# Antibody substitutions against a Pseudomonas conjugal transfer protein

The target was a TrbM/KikA/MpfK family conjugal transfer protein from Pseudomonas, possibly one domain of it.

Target sequence: MKFNRVIAGAMLAGLFALPMPSWADDPCEVTLCMWGAFNGVRPSECSSSYKKYFSIIKKKRGKIRWDQTADAREQYLSKCPTAEKDPINKIQSKFGKALG

The binder was an antibody Fv.

Starting design: VH: QVQLTESGPGLVAPSQSLSITCTVSGFSLTKDNVHWVRQPPGKGLEWLVVIDEDGNKYYNSALKSRLSISKDNSKSQVFLKMNSLQTDDTAMYYCARGEQDRYWGQGTTLTVSS VL: DIELTQSPATLSVTPGDSVSLSCRASQSYISIFHWYQQKSHESPRLLIKYISESVSGIPSRFSGSGSGTDFTLSINSVETEDFGMYFCQQTDYKDITFGGGTKLEIK

Predicted starting complex, target first:
């Protein structure tokens, strides 16, 4: 039985631990799904990968820093050792500074 | 110009270990991935392992228990080790830059024979 | 693992013929897909990348097509320098798999 760590909260029996979203946490899967999106192929199996990629946001003083956001997204995709640079560059040119 | 050159022992006895080196020039190991691929005589290609610019590694799952990869960025060298060699490990061993349209080395032959 | 099945295993042709080489994937429709040529005693050479994209230095008689699980390498008017082995490659970034190859030989 796997427990997500329960965030410290009320010890009363009314508090639910909400399930963690089932987002993709594999940089290789996210890179593949974003390559599909670049090419116009968006199967439903990739929904958690899109959410993961676009949730990577860098902010300063409440404003999105788009250059830093794109760099963080590229850094995440590059964690996949089998990923190729040309697909990553194409993904970033289209989606690196976008919200979806 | 980008070049990759493999060097290895040529002939190895069964149960011993293979060590082969890929020496690269024309690009930096801090900026590109390097793969190892092998080809038994008269047969197809089998991917073995990749090491990326940050040193992250991914192995062919069927061979993972016998493979290790490392690199020395300052020497422009990537090292492949394979343990517990058998005769069916006889193959040409290639290193290749991870950009698929770029470059493969010329390969080095390994023969595993008593 | 994703399996790639290439057919035919051997294709005997006369120079000037146009031919098609088949590669079928066991699954997956999001993949990175390439074609390689390997002439006798040489390293593999990339011919077509990302299913159908041209590669610098490769003659225009080579082209690629396909979708889903079925992919094709076409060679218009085979030349004598084209004889050798042809391999397809697929990756979903978890597995990197090559087909068994098609030998293109002179009839």
């Amino acid at each position: 039985m796997k427990f997500n760590r329960v965030i410290a909260g009320a010890m009363l029996a009314g508090l639910f631990a909400l399930p963690m979203p089932s987002w993709a946490d594999d940089p290789c899967e996210v890179t593949l799904c974003m390559w599909g999106a670049f090419n116009g192929v968006r199967p439903s199996e990739c929904s958690s990968s899109y959410k993961k990629y676009f949730s990577i946001i860098k902010k300063k003083r409440g404003k999105i820093r788009w250059d830093q956001t794109a760099d963080a997204r590229e850094q995440y995709l590059s964690k996949c050792p089998t990923a190729e640079k040309d697909p990553i560059n194409k993904i970033q040119s289209k989606f690196g500074k976008a919200l979806g | 110009q980008v070049q990759l050159t493999e060097s290895g022992p040529g002939l190895v006895a069964p149960s011993q270990s293979l060590s082969i080196t890929c020496t690269v020039s024309g690009f930096s190991l801090t900026k590109d991935n390097v793969h190892w691929v092998r080809q038994p005589p008269g047969k197809g290609l089998e991917w073995l392992v990749v090491i990326d610019e940050d040193g992250n590694k991914y192995y062919n799952s069927a061979l993972k228990s016998r493979l290790s990869i490392s690199k020395d960025n300052s020497k422009s060298q990537v090292f492949l080790k394979m343990n517990s060699l058998q005769t069916d490990d006889t193959a040409m061993y290639y290193c290749a830059r991870g950009e698929q349209d770029r470059y493969w080395g010329q390969g080095t032959t390994l023969t595993v024979s008593s | 693992d994703i399996e790639l099945t290439q057919s035919p295993a051997t294709l005997s042709v006369t120079p000037g013929d146009s031919v098609s080489l088949s590669c079928r994937a066991s699954q997956s429709y999001i993949s990175i897909f390439h074609w390689y040529q390997q002439k006798s005693h040489e390293s593999p050479r990339l011919l077509i990348k990302y299913i159908s994209e041209s590669v610098s230095g490769i003659p225009s008689r080579f082209s690629g097509s396909g979708s889903g699980t079925d992919f094709t390498l076409s060679i218009n008017s085979v030349e004598t320098e084209d004889f050798g082995m042809y391999f397809c490659q697929q990756t979903d970034y978890k597995d990197i798999t090559f087909g068994g190859g098609t030998k293109l030989e002179i009839k």

The site spanned a helix carrying Leu32, Trp35 and Gly36, nearby Val41 and Pro43, the Cys80–Glu84 loop, and a helix bearing Lys85, Asp86, Pro87 and Lys90. Target residues have no prefix; H: and L: mark the binder's heavy and light chains, each numbered sequentially.

All structures and binding changes were computed, not measured. Each step modified the reference, meaning the best design so far.

## 1. H:Asn33

Scoring glutamine in place of H:Asn33 suggested essentially unchanged binding. Asparagine hydrogen-bonded to the Pro81 backbone; the longer amide kept that bond and added one to the Ala83 backbone, without evident benefit. Asparagine stayed.

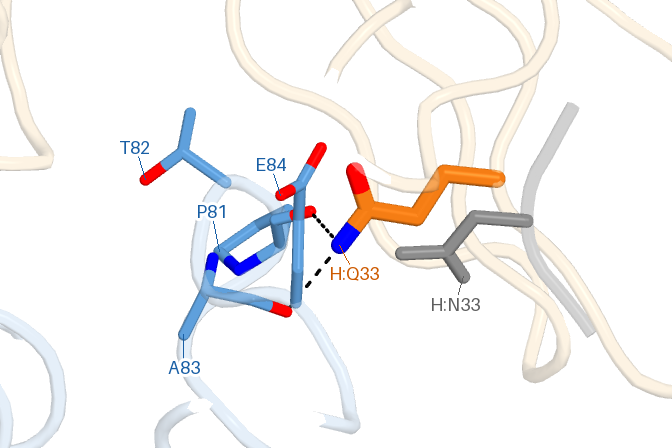
Glutamine in place of H:Asn33 near Pro81 and Ala83, with the old side chain gray, the new one orange and target residues blue. These views use one predicted model apiece and draw its polar contacts as dashes; the description keeps to bonds found in a majority of the models.

## 2. H:Asn33

With leucine in place of H:Asn33, the binder likely ranked far below the reference. Leucine only grazed Pro81, and L:Tyr29 lost Pro43. Since both amides served, this position probably needed a hydrogen-bond donor for the loop backbone.

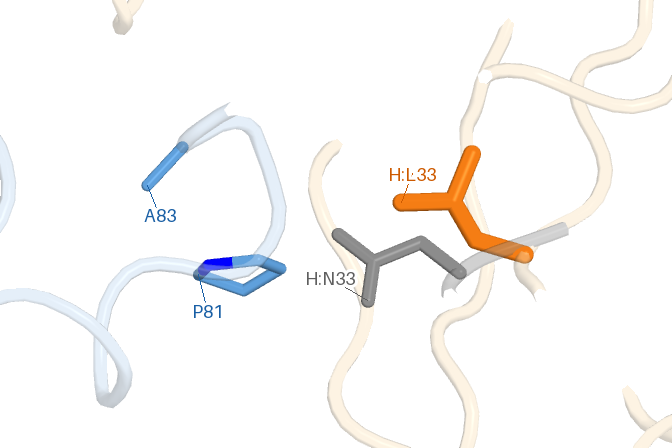
Leucine in place of H:Asn33, beside Pro81 and Ala83.

## 3. H:Tyr58

Isoleucine in place of H:Tyr58 was a predicted improvement and became the reference. Tyrosine had rested on Pro81 and Thr82; isoleucine kept only Pro81. L:Tyr29 gained Cys46, while L:His34 lost its hydrogen bond to Glu84. A compact hydrophobe may have suited the proline ring, but the contacts offered no clear explanation.

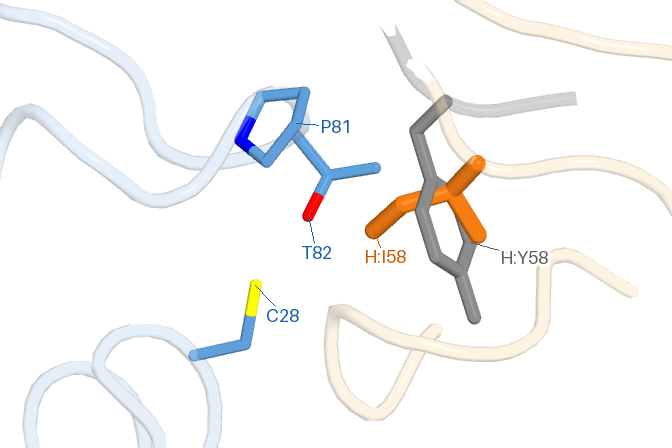
Isoleucine in place of H:Tyr58, with Cys28, Pro81 and Thr82.

## 4. L:Tyr93

Putting phenylalanine in place of L:Tyr93 lowered predicted binding, so tyrosine stayed. The ring kept Cys28, Thr31, Leu32 and Ala83, but traded packing on Cys80 and Thr82 for Trp35. The backbone hydrogen bond to Thr82 survived. L:Tyr50 lost Trp35 and L:Ile32 lost Leu32, suggesting that removing the hydroxyl unsettled neighbouring packing in this background.

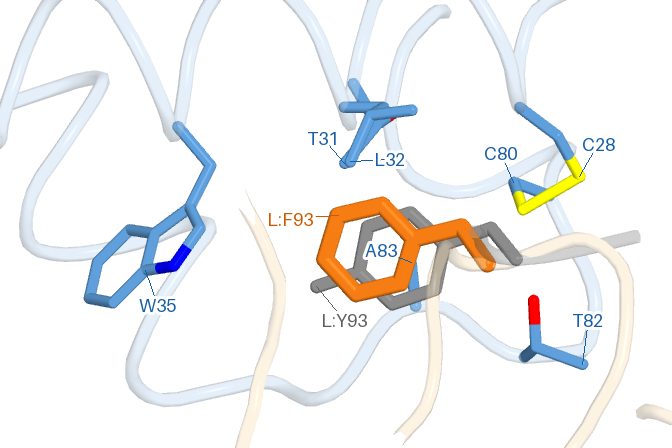
Phenylalanine in place of L:Tyr93, among Cys28, Leu32, Trp35 and Thr82.

## 5. L:Ile30

Scoring leucine in place of L:Ile30 suggested poorer binding, and it was dropped. Leucine kept Leu32 and Gly36 but exchanged Cys33 and Pro43 for Val41, and L:Tyr50 again left Trp35. The two side chains are isomers, so shape probably mattered on this nonpolar patch.

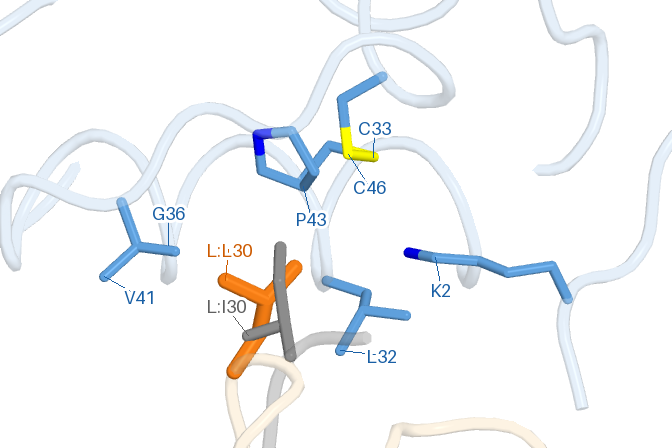
Leucine in place of L:Ile30, near Leu32, Gly36, Val41 and Pro43.

## 6. H:Asp32, H:Glu99 and L:Ile32

With tyrosine in place of H:Asp32, glycine in place of H:Glu99 and valine in place of L:Ile32, the binder likely ranked below the reference. Both acids had engaged Lys85, through a salt bridge and packing respectively; neither replacement held a steady contact. Valine kept Trp35 but lost Leu32. Either loss could have contributed, and none of the substitutions was kept.

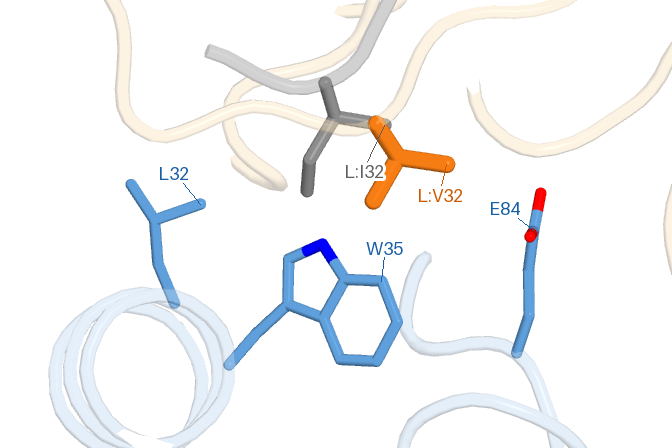
Valine in place of L:Ile32, with Leu32, Trp35 and Glu84.

## 7. L:Tyr29, L:Tyr50 and L:Tyr93

Histidine in place of L:Tyr29, leucine in place of L:Tyr50 and asparagine in place of L:Tyr93 together gave a predicted improvement, and all entered the reference.

Histidine gave up tyrosine's contacts with Leu32, Glu45 and Cys46. Leucine lost the Glu84 hydrogen bond but kept Trp35 and Pro87 and added Lys90. Asparagine lay against Cys28, Glu29 and Leu32, without the Thr82 bond. The pose shifted, with L:Ile30 gaining Val41, L:Ile32 gaining Pro87 and L:Ser31 forming a backbone hydrogen bond with Trp35. Smaller side chains may have allowed better seating, though no single substitution could be credited.

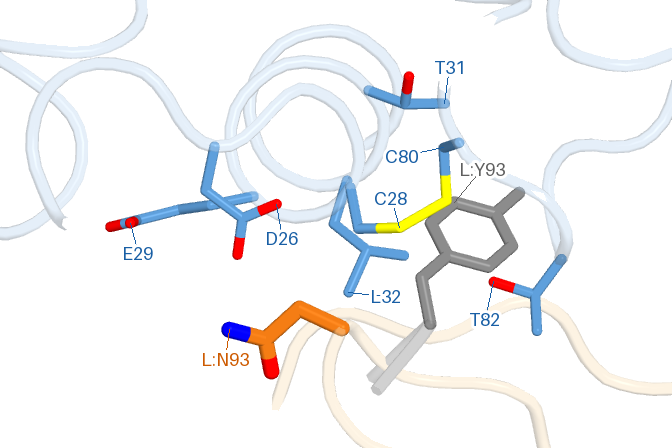
Asparagine in place of L:Tyr93, near Cys28, Glu29, Leu32 and Thr82.

## 8. L:Ile30, L:Thr91 and L:Asp92

Introducing valine in place of L:Ile30, aspartate in place of L:Thr91 and serine in place of L:Asp92 sent predicted binding sharply down, and the set was discarded. Valine lost Val41, and L:Asn93 lost Leu32. Positions L:91 and L:92 made only glancing contacts before and after. Thinner hydrophobic packing, or a new acid near Glu84, may have been responsible.

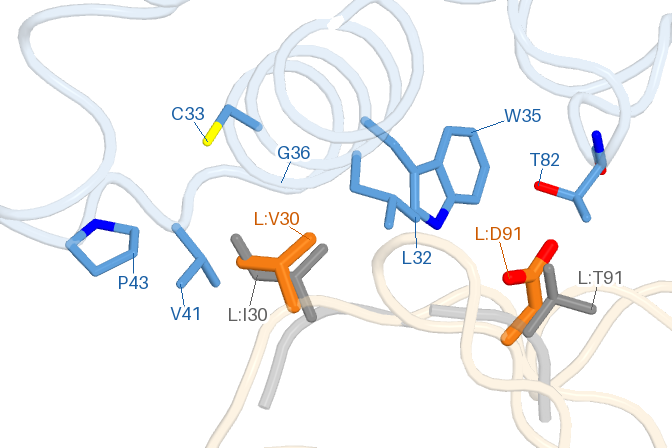
Valine in place of L:Ile30 and aspartate in place of L:Thr91, with Leu32, Val41, Pro43 and Thr82.

## 9. H:Asp52

Scoring glutamate in place of H:Asp52 suggested much poorer binding. Aspartate had sat against Pro81, whereas the variant could not be placed reliably on the target. With charge unchanged, the extra length was the likely problem. Aspartate stayed.

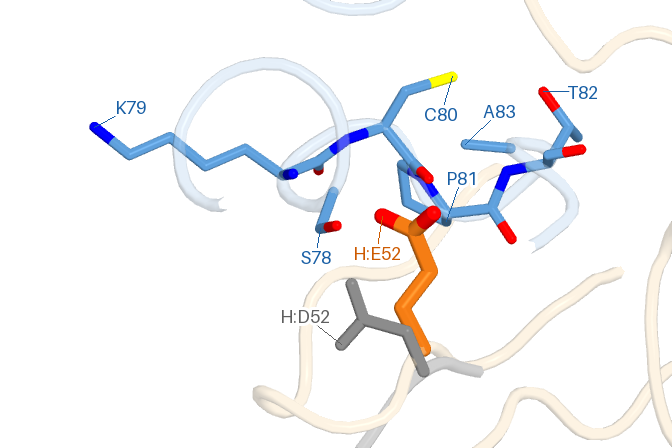
Glutamate in place of H:Asp52 near Cys80, Pro81 and Thr82, with the variant laid onto the earlier design's pose.

## 10. H:Gln100, L:Asp92 and L:Asn93

With glutamate in place of H:Gln100, isoleucine in place of L:Asp92 and phenylalanine in place of L:Asn93, the binder likely ranked above the reference and replaced it.

Isoleucine packed on Leu32, which aspartate had only brushed. Phenylalanine kept Glu29 and Leu32, left Cys28 and restored the backbone bond to Thr82. L:Lys94 gained Cys28 and a salt bridge with Asp26. Glutamate touched the like-charged Asp86, where glutamine had no steady contact. Better burial of Leu32 plausibly helped. Unlike in step 4, phenylalanine here replaced asparagine and had different neighbours.

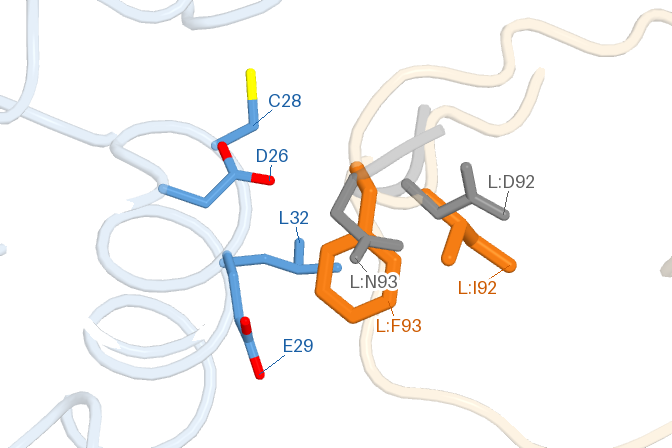
Phenylalanine in place of L:Asn93 and isoleucine in place of L:Asp92, with Asp26, Cys28, Glu29 and Leu32.

## 11. H:Asp32

Serine in place of H:Asp32 brought no appreciable predicted change and was not adopted. The Lys85 salt bridge disappeared with nothing in its place. It was apparently dispensable, perhaps because H:Glu99 and the H:Lys31 backbone also engaged that lysine.

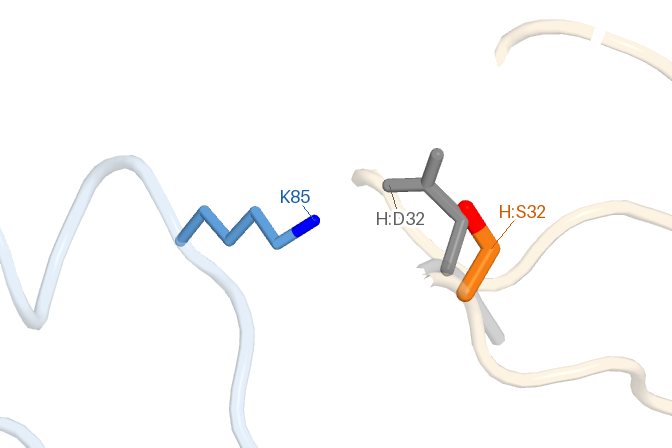
Serine in place of H:Asp32, with Lys85.

## 12. L:Ile30, L:Ile32 and L:Glu53

Putting valine in place of L:Ile30, glycine in place of L:Ile32 and tryptophan in place of L:Glu53 cut predicted binding steeply, so none was kept. Valine merely skimmed Leu32 and Trp35, and glycine gave up Trp35 and Pro87. Tryptophan lay on Asp86 and Lys90, removing both a like-charge pairing and the Lys90 salt bridge. L:Ser31 lost its Trp35 bond and L:Ile92 left Leu32. The stripped hydrophobic contact was a plausible cause, though it was not isolated.

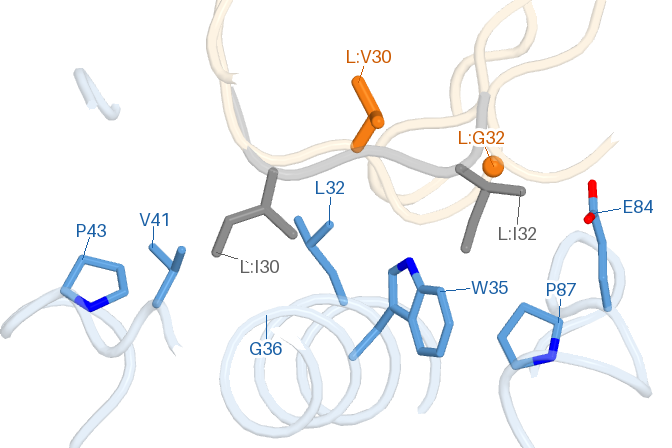
Valine in place of L:Ile30 and glycine in place of L:Ile32, with Leu32, Trp35, Val41 and Pro87.

## 13. L:Ile30

Scoring aspartate in place of L:Ile30 suggested far poorer binding, and isoleucine stayed. Aspartate retained Gly36 and Val41 but lost Leu32 and Pro43. A carboxylate on this nonpolar surface would probably shed water without gaining a partner.

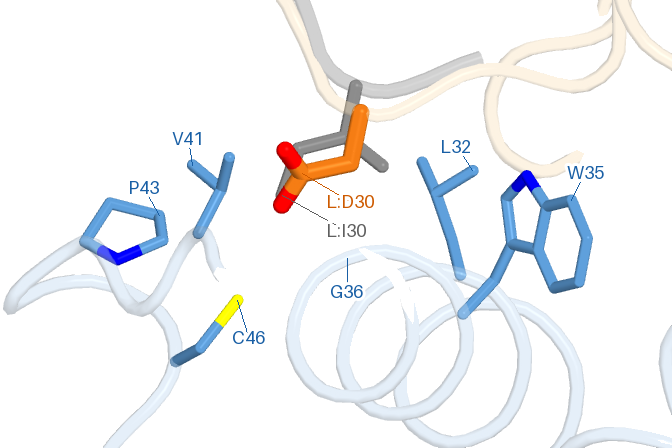
Aspartate in place of L:Ile30, near Leu32, Gly36, Val41 and Pro43.

## 14. H:Glu100

With leucine in place of H:Glu100, the binder likely ranked alongside the reference, which stood. The like-charge contact with Asp86 vanished, and leucine found no steady partner. H:Glu99 gained packing on Glu84, while H:Arg102 lost its salt bridge there. This indifference suggested that step 10 owed its gain mainly to the light chain.

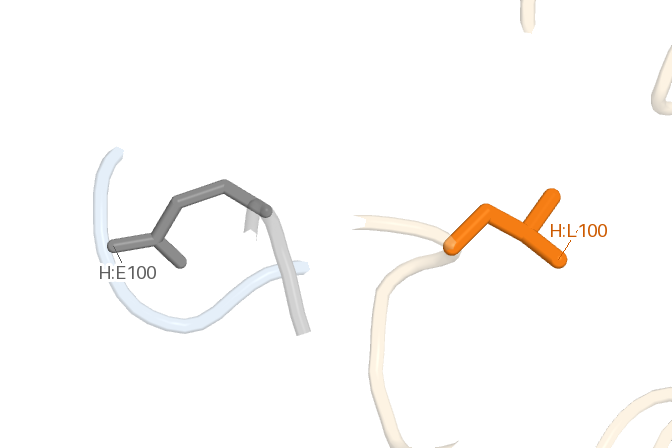
Leucine in place of H:Glu100, with the old binder laid onto the new pose and no target residue close enough to draw.

## 15. H:Ile58, L:Thr91 and L:Phe93

Glutamine in place of H:Ile58, arginine in place of L:Thr91 and glutamine in place of L:Phe93 made a predicted regression and were dropped. H:Gln58 kept Pro81 and added Thr82. Arginine turned threonine's faint contacts into a Glu84 salt bridge and a hydrogen bond to the Thr82 backbone. L:Gln93 kept its Thr82 backbone bond but lost Glu29 and Leu32, and L:Ile92 also left Leu32. The new polar contacts apparently failed to repay the lost packing.

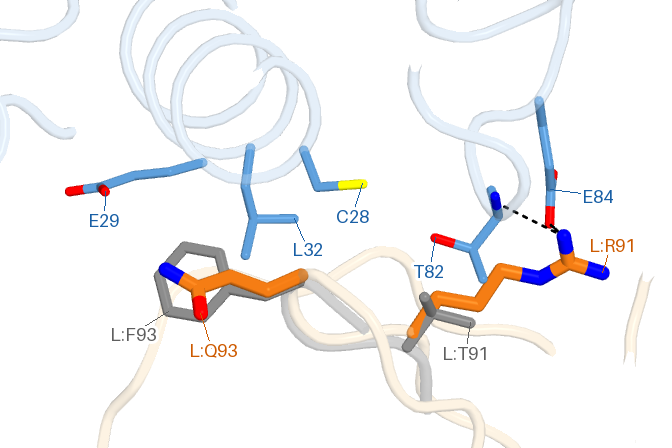
Glutamine in place of L:Phe93 and arginine in place of L:Thr91, with Glu29, Leu32, Thr82 and Glu84.

## What the target wanted

The best design came from step 10 and was predicted to bind far better than the start, with a confidently modelled interface. It carried H:Ile58, H:Glu100, L:His29, L:Leu50, L:Ile92 and L:Phe93.

Final design: VH: QVQLTESGPGLVAPSQSLSITCTVSGFSLTKDNVHWVRQPPGKGLEWLVVIDEDGNKIYNSALKSRLSISKDNSKSQVFLKMNSLQTDDTAMYYCARGEEDRYWGQGTTLTVSS VL: DIELTQSPATLSVTPGDSVSLSCRASQSHISIFHWYQQKSHESPRLLIKLISESVSGIPSRFSGSGSGTDFTLSINSVETEDFGMYFCQQTIFKDITFGGGTKLEIK

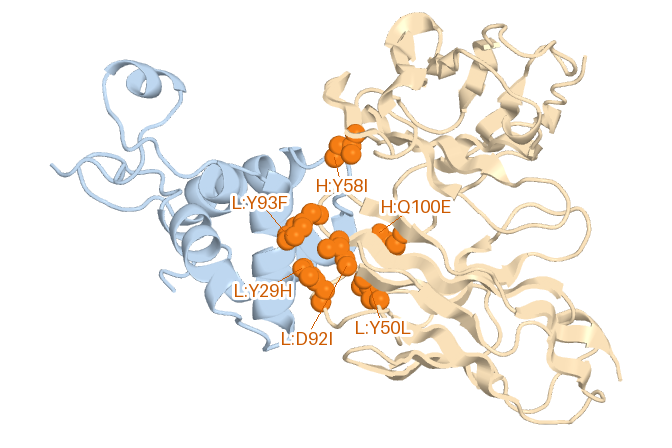
The final complex, with the target pale blue, the binder pale orange and side chains differing from the start as orange spheres.

The predictions favored hydrophobic light-chain cover over Leu32, Trp35 and Pro87. Isoleucine at L:30 had the clearest support. L:Ile32, L:Leu50, L:Ile92 and L:Phe93 completed that surface, although their support came from combined substitutions. Around Pro81, the predictions favored an amide at H:33, the short aspartate at H:52 and isoleucine over tyrosine at H:58.

Charged contacts seemed less decisive: H:32 tolerated serine, H:100 tolerated leucine, and a new Glu84 salt bridge did not rescue step 15. The changes to avoid, on these predictions, were leucine at H:33, lengthening H:52, reshaping or charging L:30, and combinations that thinned the packing on Leu32 and Trp35.